# Substitutions in a minibinder against RPB4

The target, DNA-directed RNA polymerase II subunit RPB4: MIFLVEFENSETLLNSEVHMLLEHRKQQNESAEEEQELSEVFMKTLNYTSRFSRFKNRETIASVRSLLLQKKFHRFELACLANLCPETADEGKALIPSLEGRFEEEELQQILDAIQTKRSFQ

The starting binder, 77 residues long: GLTLEEAARRLQEALARAERRGHTPEDFIEVISAALDFLDALEEAEEEGEEFSPEAHYAFSQGLAFIVFYLRFFENQ

This is the structural model for those sequences.
């Protein structure tokens, strides 16, 4: 009961957000008087999210989320776009088939260009 | 070990079962296990020089939510 409710209410996190959460927890562990060994699950996830993080700071992430929330993306589409940061509309539709036919090509391309611009200023 | 394609397919199947069955605790465990197998397969694929697979990483992103929930609620006790 509680397990399922908490899971369904969980915010979908980006690779960059997961990385920051796990890195913070790792730093706290390293600063403790008795450093605990971090689990295999923890370390493998940290390594993956570190490698595939597309954003360097919370301000950029918030700006991208705000941009994408203004559009008619499903929650999983928003996460995939932010995690993968495709450069072209064709690439985006290939990665996320549910986008096909829901946006004009030019509109999708403008959204993707805006994400790349935000990435360049971070 | 599994190929990256096989690991991604098994992860997708675990995710589909979880959706059909309403995300039971058993479904959760199966998704996390398949996601960890995916990460092992990814390391092996990269050592063999395989190119980036957008489809495989998309499948993993769906499993990542299960892992994060697990780390927050079961290992952070």
């Amino acid at each position: 009961m509680i397990f399922l409710v908490e899971f369904e209410n969980s915010e979908t996190l980006l690779n960059s957000e997961v990385h920051m959460l796990l890195e913070h927890r790792k730093q706290q562990n390293e600063s403790a008087e008795e450093e605990q060994e971090l689990s295999e699950v923890f370390m493998k996830t940290l390594n993956y999210t570190s490698r595939f993080s597309r954003f360097k700071n919370r301000e950029t992430i918030a700006s991208v989320r705000s941009l994408l929330l203004q559009k008619k993306f499903h929650r999983f589409e928003l996460a995939c776009l932010a995690n993968l940061c495709p450069e072209t509309a064709d690439e985006g539709k290939a990665l996320i088939p549910s986008l096909e036919g829901r946006f004009e090509e030019e509109e999708l391309q403008q959204i993707l260009d805006a994400i790349q611009t935000k990435r360049s200023f971070q | 070990g599994l190929t990256l394609e096989e690991a991604a397919r098994r992860l997708q199947e675990a995710l589909a079962r979880a959706e059909r069955r309403g995300h039971t605790p058993e479904d959760f465990i199966e998704v996390i296990s398949a996601a960890l197998d995916f990460l092992d397969a990814l390391e092996e694929a990269e050592e063999e020089g395989e190119e980036f697979s957008p489809e495989a990483h998309y499948a993993f992103s769906q499993g990542l939510a299960f892992i994060v929930f697990y780390l927050r609620f079961f290992e952070n006790q």

The site is mostly helical. Binder helix 3 lies across target F3, F7, V18, T45, Y48 and L95, while helix 2 runs past target V41, K44, Y48 and R51. Every structure and binding effect here is computed, and none has been measured. Each trial alters the parent, meaning the best design so far.

## 1. F60T and F73Y

Are F60T and F73Y together harmful or helpful?

Prediction: Harmful, apparently. Both lie in helix 3. T60 still touches target Y48, though with less surface than a ring offers, and Y73 loses F73's faint contact with target E6. The binder shifts, drawing helix 2 toward target V41 while H23 and F28 leave target F7. Neither substitution can be blamed alone.

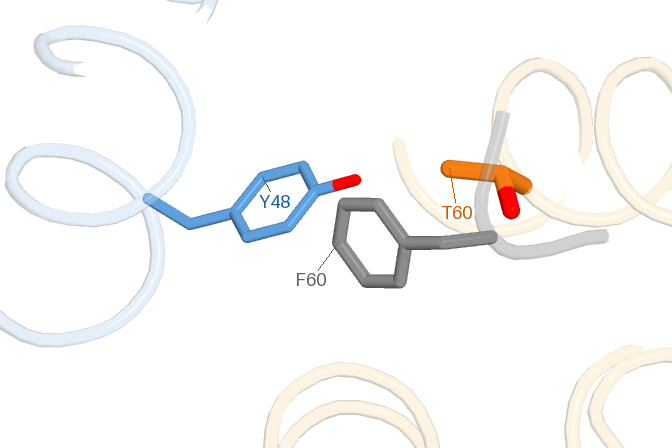
F60T beside target Y48, with the old side chain gray, the new one orange and target residues blue. In every panel, a dashed line is a polar contact in that particular model; the text counts only contacts that most of the models share.

## 2. F60L and F69L

If we swap in F60L and F69L, does the binder hold the target any differently?

Prediction: Yes, it loses much of its hold. In helix 3, L60 has no steady contact where F60 met target Y48. F69 lay against target F3, E6 and F7, but L69 only grazes the phenylalanines, and the binder shifts. Leucine may be too small to replace one or both rings.

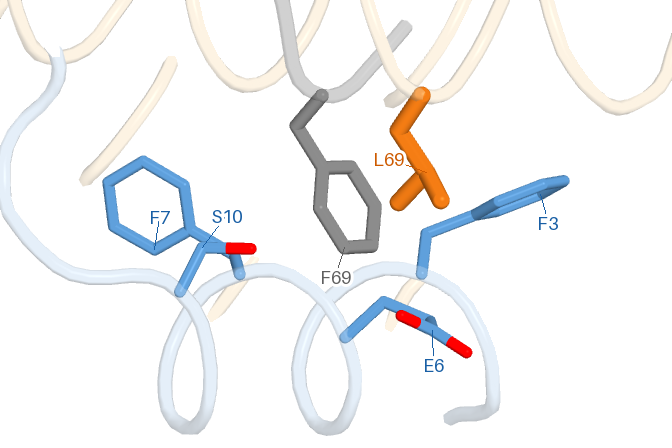
F69L with target F3, E6, F7 and S10.

## 3. F52Y

Does F52Y undermine what the parent does well?

Prediction: No, it builds on it. This binder loop residue stays against the target's own F52, and its new hydroxyl allows a hydrogen bond to target R54, a likely source of the gain. Nearby, binder E55 reaches target L95, and Y58 reaches target L84 and I96. F52Y is carried forward.

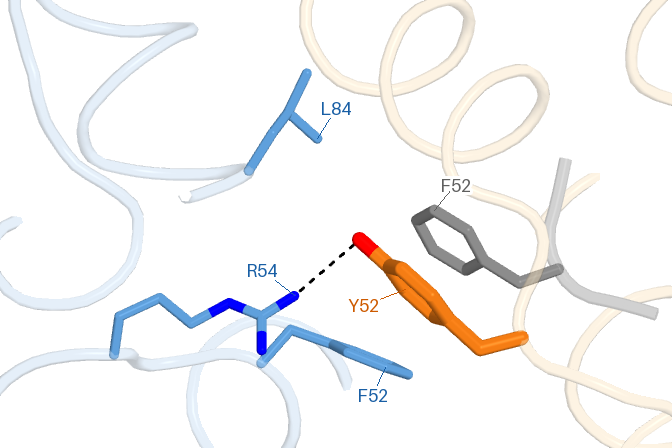
Binder F52Y with target F52, R54 and L84.

## 4. L42I

Is L42I harmful or helpful?

Prediction: Very harmful, apparently. From helix 2, L42 rests against target Y48 and F52, whereas I42 only brushes target R51. Binder Y52 also loses its bond to target R54. Isoleucine is just as hydrophobic, but it branches closer to the backbone and probably fits these rings poorly.

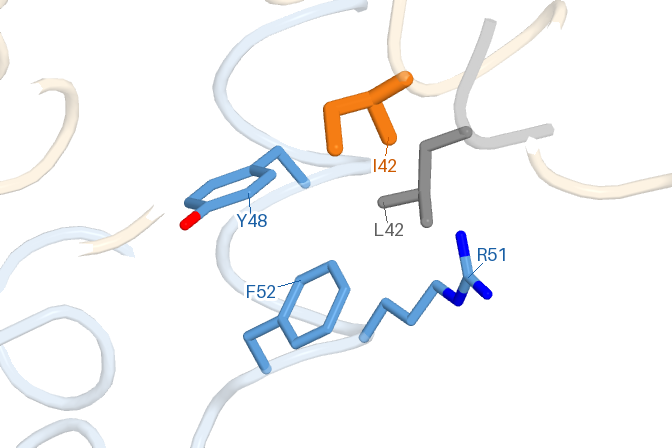
L42I with target Y48, R51 and F52.

## 5. E75L

With E75L swapped in, does the binder's hold change?

Prediction: Yes, it loses hold. E75, at the end of helix 3, hydrogen-bonds to target S39. Leucine cannot, and leans on target F42 instead, while binder L71 leaves target V41. The new hydrophobic contact seems not to repay those losses.

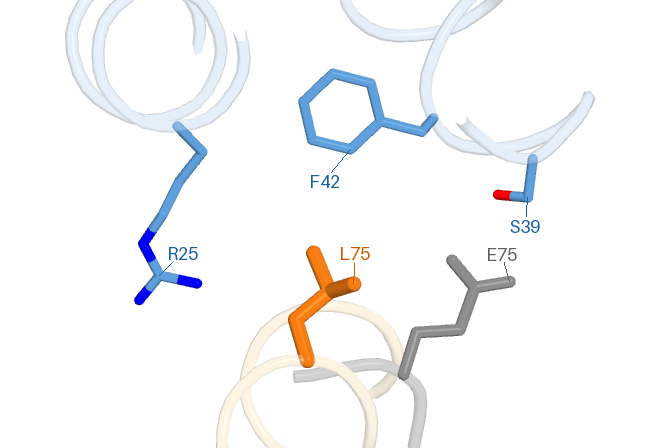
E75L with target R25, S39 and F42.

## 6. Y58I and S61N

Do Y58I and S61N undermine the parent's strengths?

Prediction: No, they build on them. In helix 3, I58 keeps the tyrosine's contacts with target F76, C80, L84 and L95, giving up I96. S61 hardly reached target F76 and C80, while the longer N61 settles against target N83. The pair may fit this surface more closely, though their shares cannot be separated. Both are carried forward.

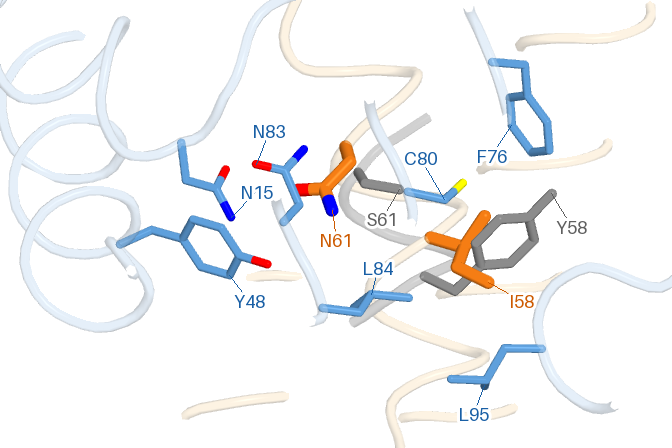
Y58I and S61N among target residues including F76, C80, N83, L84 and L95.

## 7. Q62R

Is Q62R harmful or helpful?

Prediction: Neither, apparently. Q62 in helix 3 touches target F76, while arginine finds no lasting partner. That contact seems dispensable, and the parent stays.

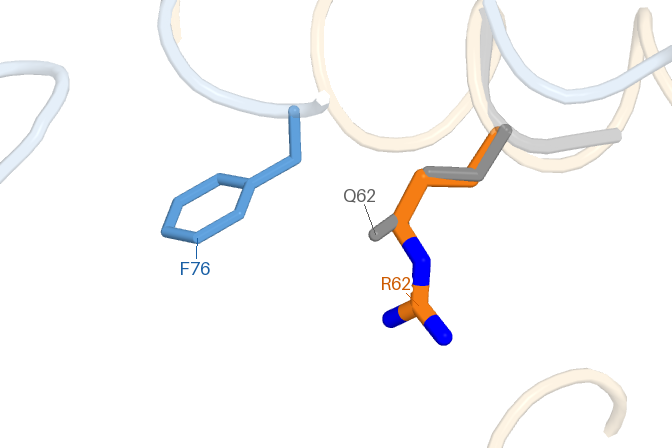
Q62R beside target F76.

## 8. L64V and F69E

If we swap in L64V and F69E, is the target held any differently?

Prediction: Yes, far more weakly. In helix 3, the shorter V64 keeps target V18 but no longer reaches T49. F69 covered target F3 and E6, while E69 merely skims target F3 and L4. A negative charge probably suits this largely hydrophobic patch poorly, especially near target E6, but either substitution could drive the loss.

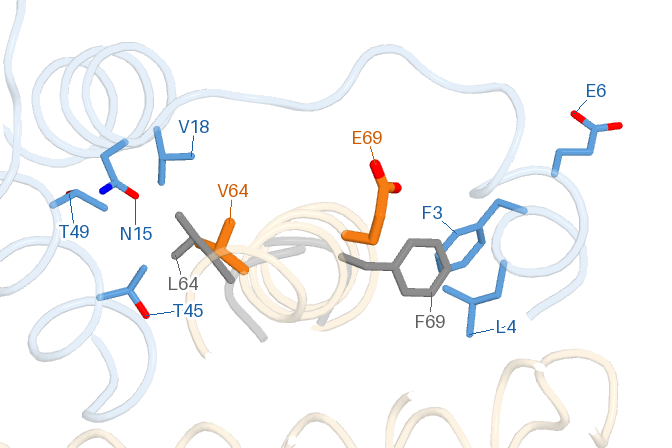
F69E and L64V among target residues including F3, E6, V18 and T49.

## 9. E75Q

Does E75Q undercut the parent?

Prediction: No, it keeps pace. Glutamine preserves the hydrogen bond to target S39. Binder L71 leaves target V41, as it does with E75L, so the bond seems to matter more than either that contact or the charge. E75 stays.

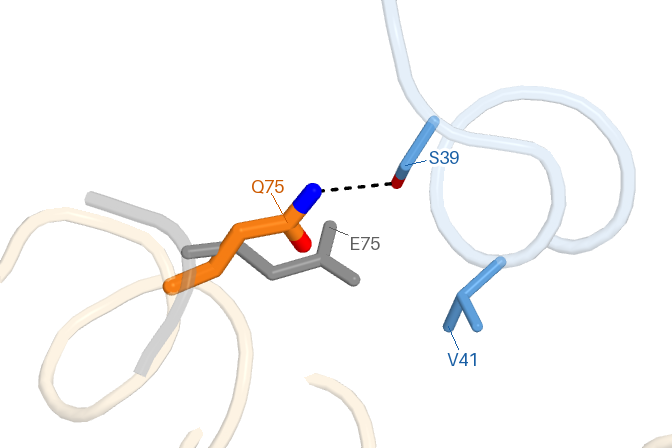
E75Q with target S39 and V41.

## 10. Q77Y

Is Q77Y harmful or helpful?

Prediction: Neither, apparently. The binder's last residue trades a backbone hydrogen bond to target R25 for ring contacts with target L21, L22 and R25. The exchange appears roughly even, and Q77 stays.

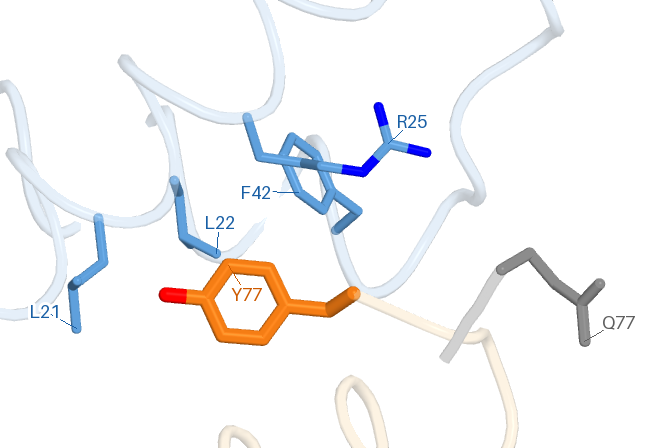
Q77Y with target L21, L22, R25 and F42, the old binder laid onto the new pose.

## 11. H57T

Does swapping in H57T change the binder's grip?

Prediction: Yes, it loosens greatly. H57 in helix 3 hydrogen-bonds to target Y48 and lies against both Y48 and F52 of the target. Threonine scarcely reaches target Y48 and L84, and binder Y52 loses its bond to target R54. A hydroxyl on so short a side chain seems no replacement for the polar ring.

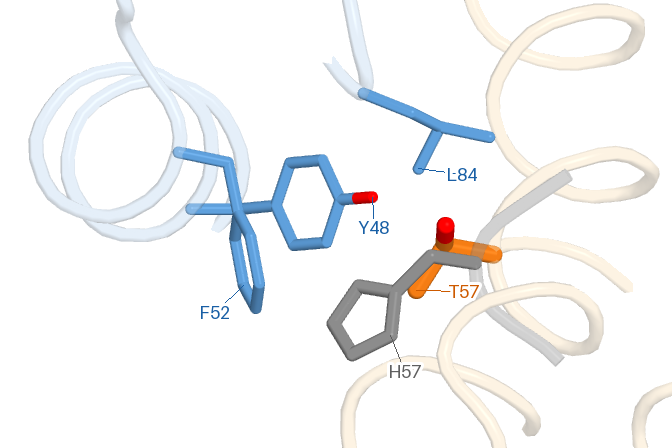
H57T with target Y48, F52 and L84.

## 12. F73L

Does F73L undermine what the parent achieves?

Prediction: No, it keeps pace. F73 touches target E6, and leucine touches target F3 instead. This helix 3 position apparently needs no ring, and the parent is unchanged.

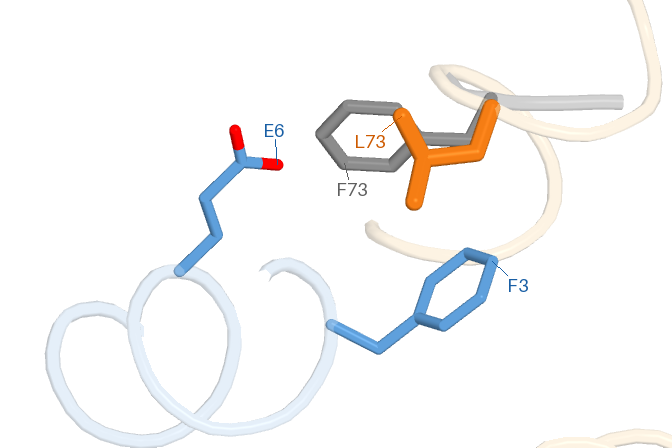
F73L with target F3 and E6.

## 13. I67N

Is I67N harmful or helpful?

Prediction: Very harmful, apparently. I67 in helix 3 sits against target T45, but with asparagine no reliable bound arrangement emerges, so its contacts cannot be read. A plausible cause is the cost of burying a polar amide in a hydrophobic stretch of the interface.

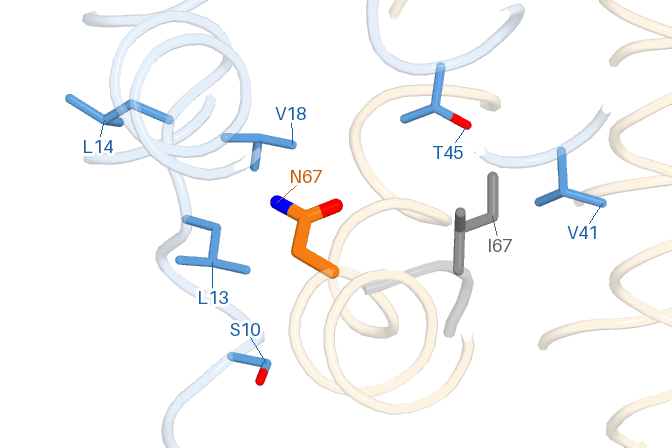
I67N laid onto the parent's pose, near target residues including V18, V41 and T45.

## 14. A65P

If we swap in A65P, does the binder hold on any differently?

Prediction: Yes, it holds on better. Proline keeps alanine's contact with target F7 and adds target L13, while binder I32 gains target V41. Proline usually disrupts a helix, but here in helix 3 its ring may fill space well enough to outweigh that cost. A65P is carried forward.

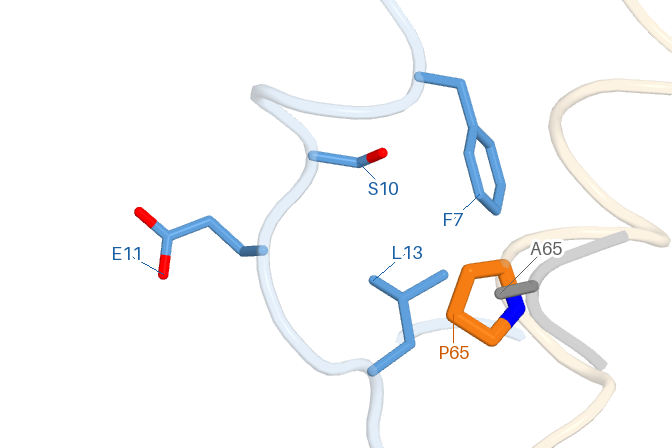
A65P with target F7, S10, E11 and L13.

## 15. E55Q and Q77N

Do E55Q and Q77N undermine the parent?

Prediction: No, they keep pace. Q55 in helix 3 touches target L95 as glutamate did. The shorter N77 keeps the backbone bond to target R25 but loses Q77's contact with target L38 and its hydrogen bonds to target S39. Those terminal contacts may be worth little. Neither substitution is kept.

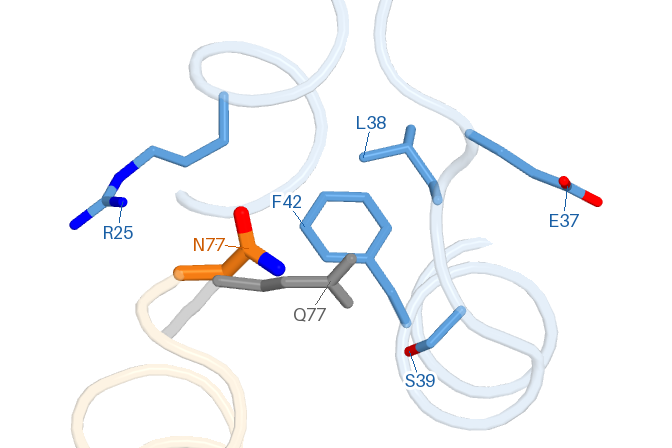
Q77N with target R25, E37, L38, S39 and F42.

## 16. I67N and F73K

Are I67N and F73K together harmful or helpful?

Prediction: Very harmful, apparently. In the parent, I67 meets target T45 and F73 grazes target E6, but the variant has no dependable placement on the target. I67N does this alone, so we learn only that lysine at 73 does not rescue it.

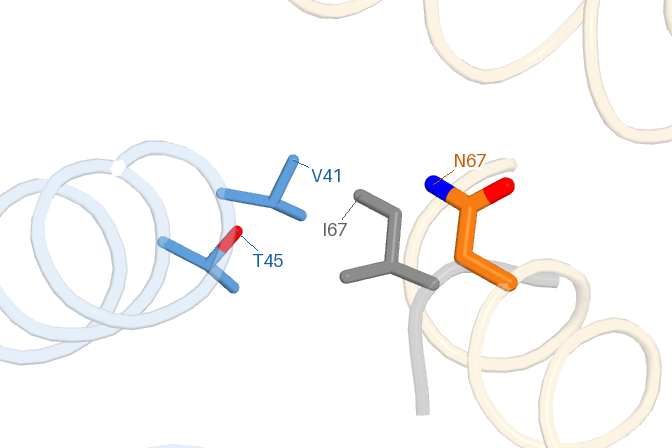
I67N laid onto the parent's pose, beside target V41 and T45.

## 17. E46Y

With E46Y swapped in, is the hold any different?

Prediction: Yes, it weakens. E46 in helix 2 forms a salt bridge with target R51. Tyrosine lies against that arginine but cannot pair with its charge, which probably explains the decline, despite a new hydrogen bond from binder N61 to target N83.

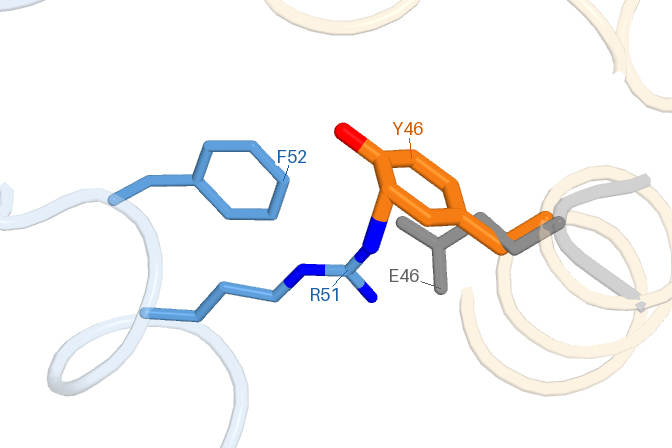
E46Y with target R51 and F52.

## 18. H57V

Does H57V undermine what the parent does well?

Prediction: Yes, severely. Valine still touches target F52 but loses histidine's hydrogen bond and packing with target Y48. Binder Y52 again parts from target R54. Polar threonine and nonpolar valine both fare badly, suggesting that histidine's reach and shape matter along with its bond.

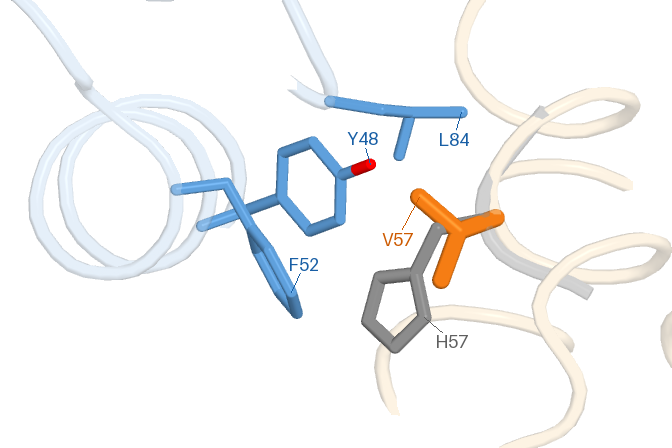
H57V with target Y48, F52 and L84.

## The final design

The best design comes from trial 14 and carries F52Y, Y58I, S61N and A65P. It is predicted to bind far better than the start, with a confidently modelled interface in which binder N61 also hydrogen-bonds to target N15 and Y48.

Its sequence: GLTLEEAARRLQEALARAERRGHTPEDFIEVISAALDFLDALEEAEEEGEEYSPEAHIAFNQGLPFIVFYLRFFENQ

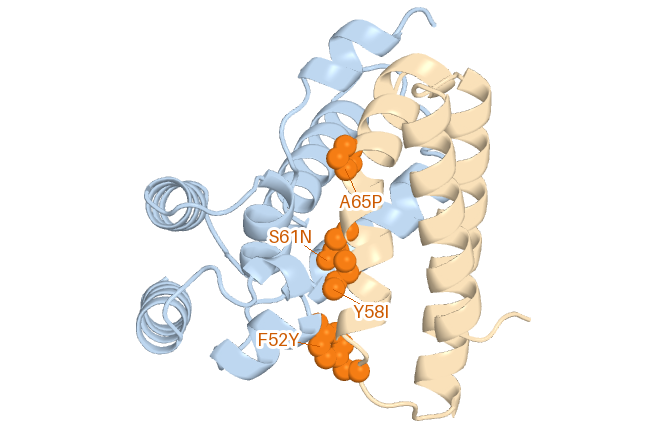
The final complex, with the target pale blue, the binder pale orange and side chains that differ from the start as orange spheres.

## What does this target want from a binder?

Around target Y48 and F52, the predictions favor closely fitting shapes: leucine at binder position 42, histidine at 57 and tyrosine at 52, which also bonds to target R54. Along helix 3, they favor hydrophobic isoleucine at 67 against target T45 and proline at 65 against target F7 and L13. They support I58 with N61 as a pair, and keeping F60, L64 and F69, although these are only tested alongside other substitutions.

At the edges, the predictions favor an acid at 46 for target R51 and a hydrogen-bonding side chain at 75 for target S39. Positions 55, 62, 73 and 77 look more tolerant. They argue against side chains that branch near the backbone at 42 or 57, a polar amide at 67, and trading the polar bonds at 46 or 75 for packing alone.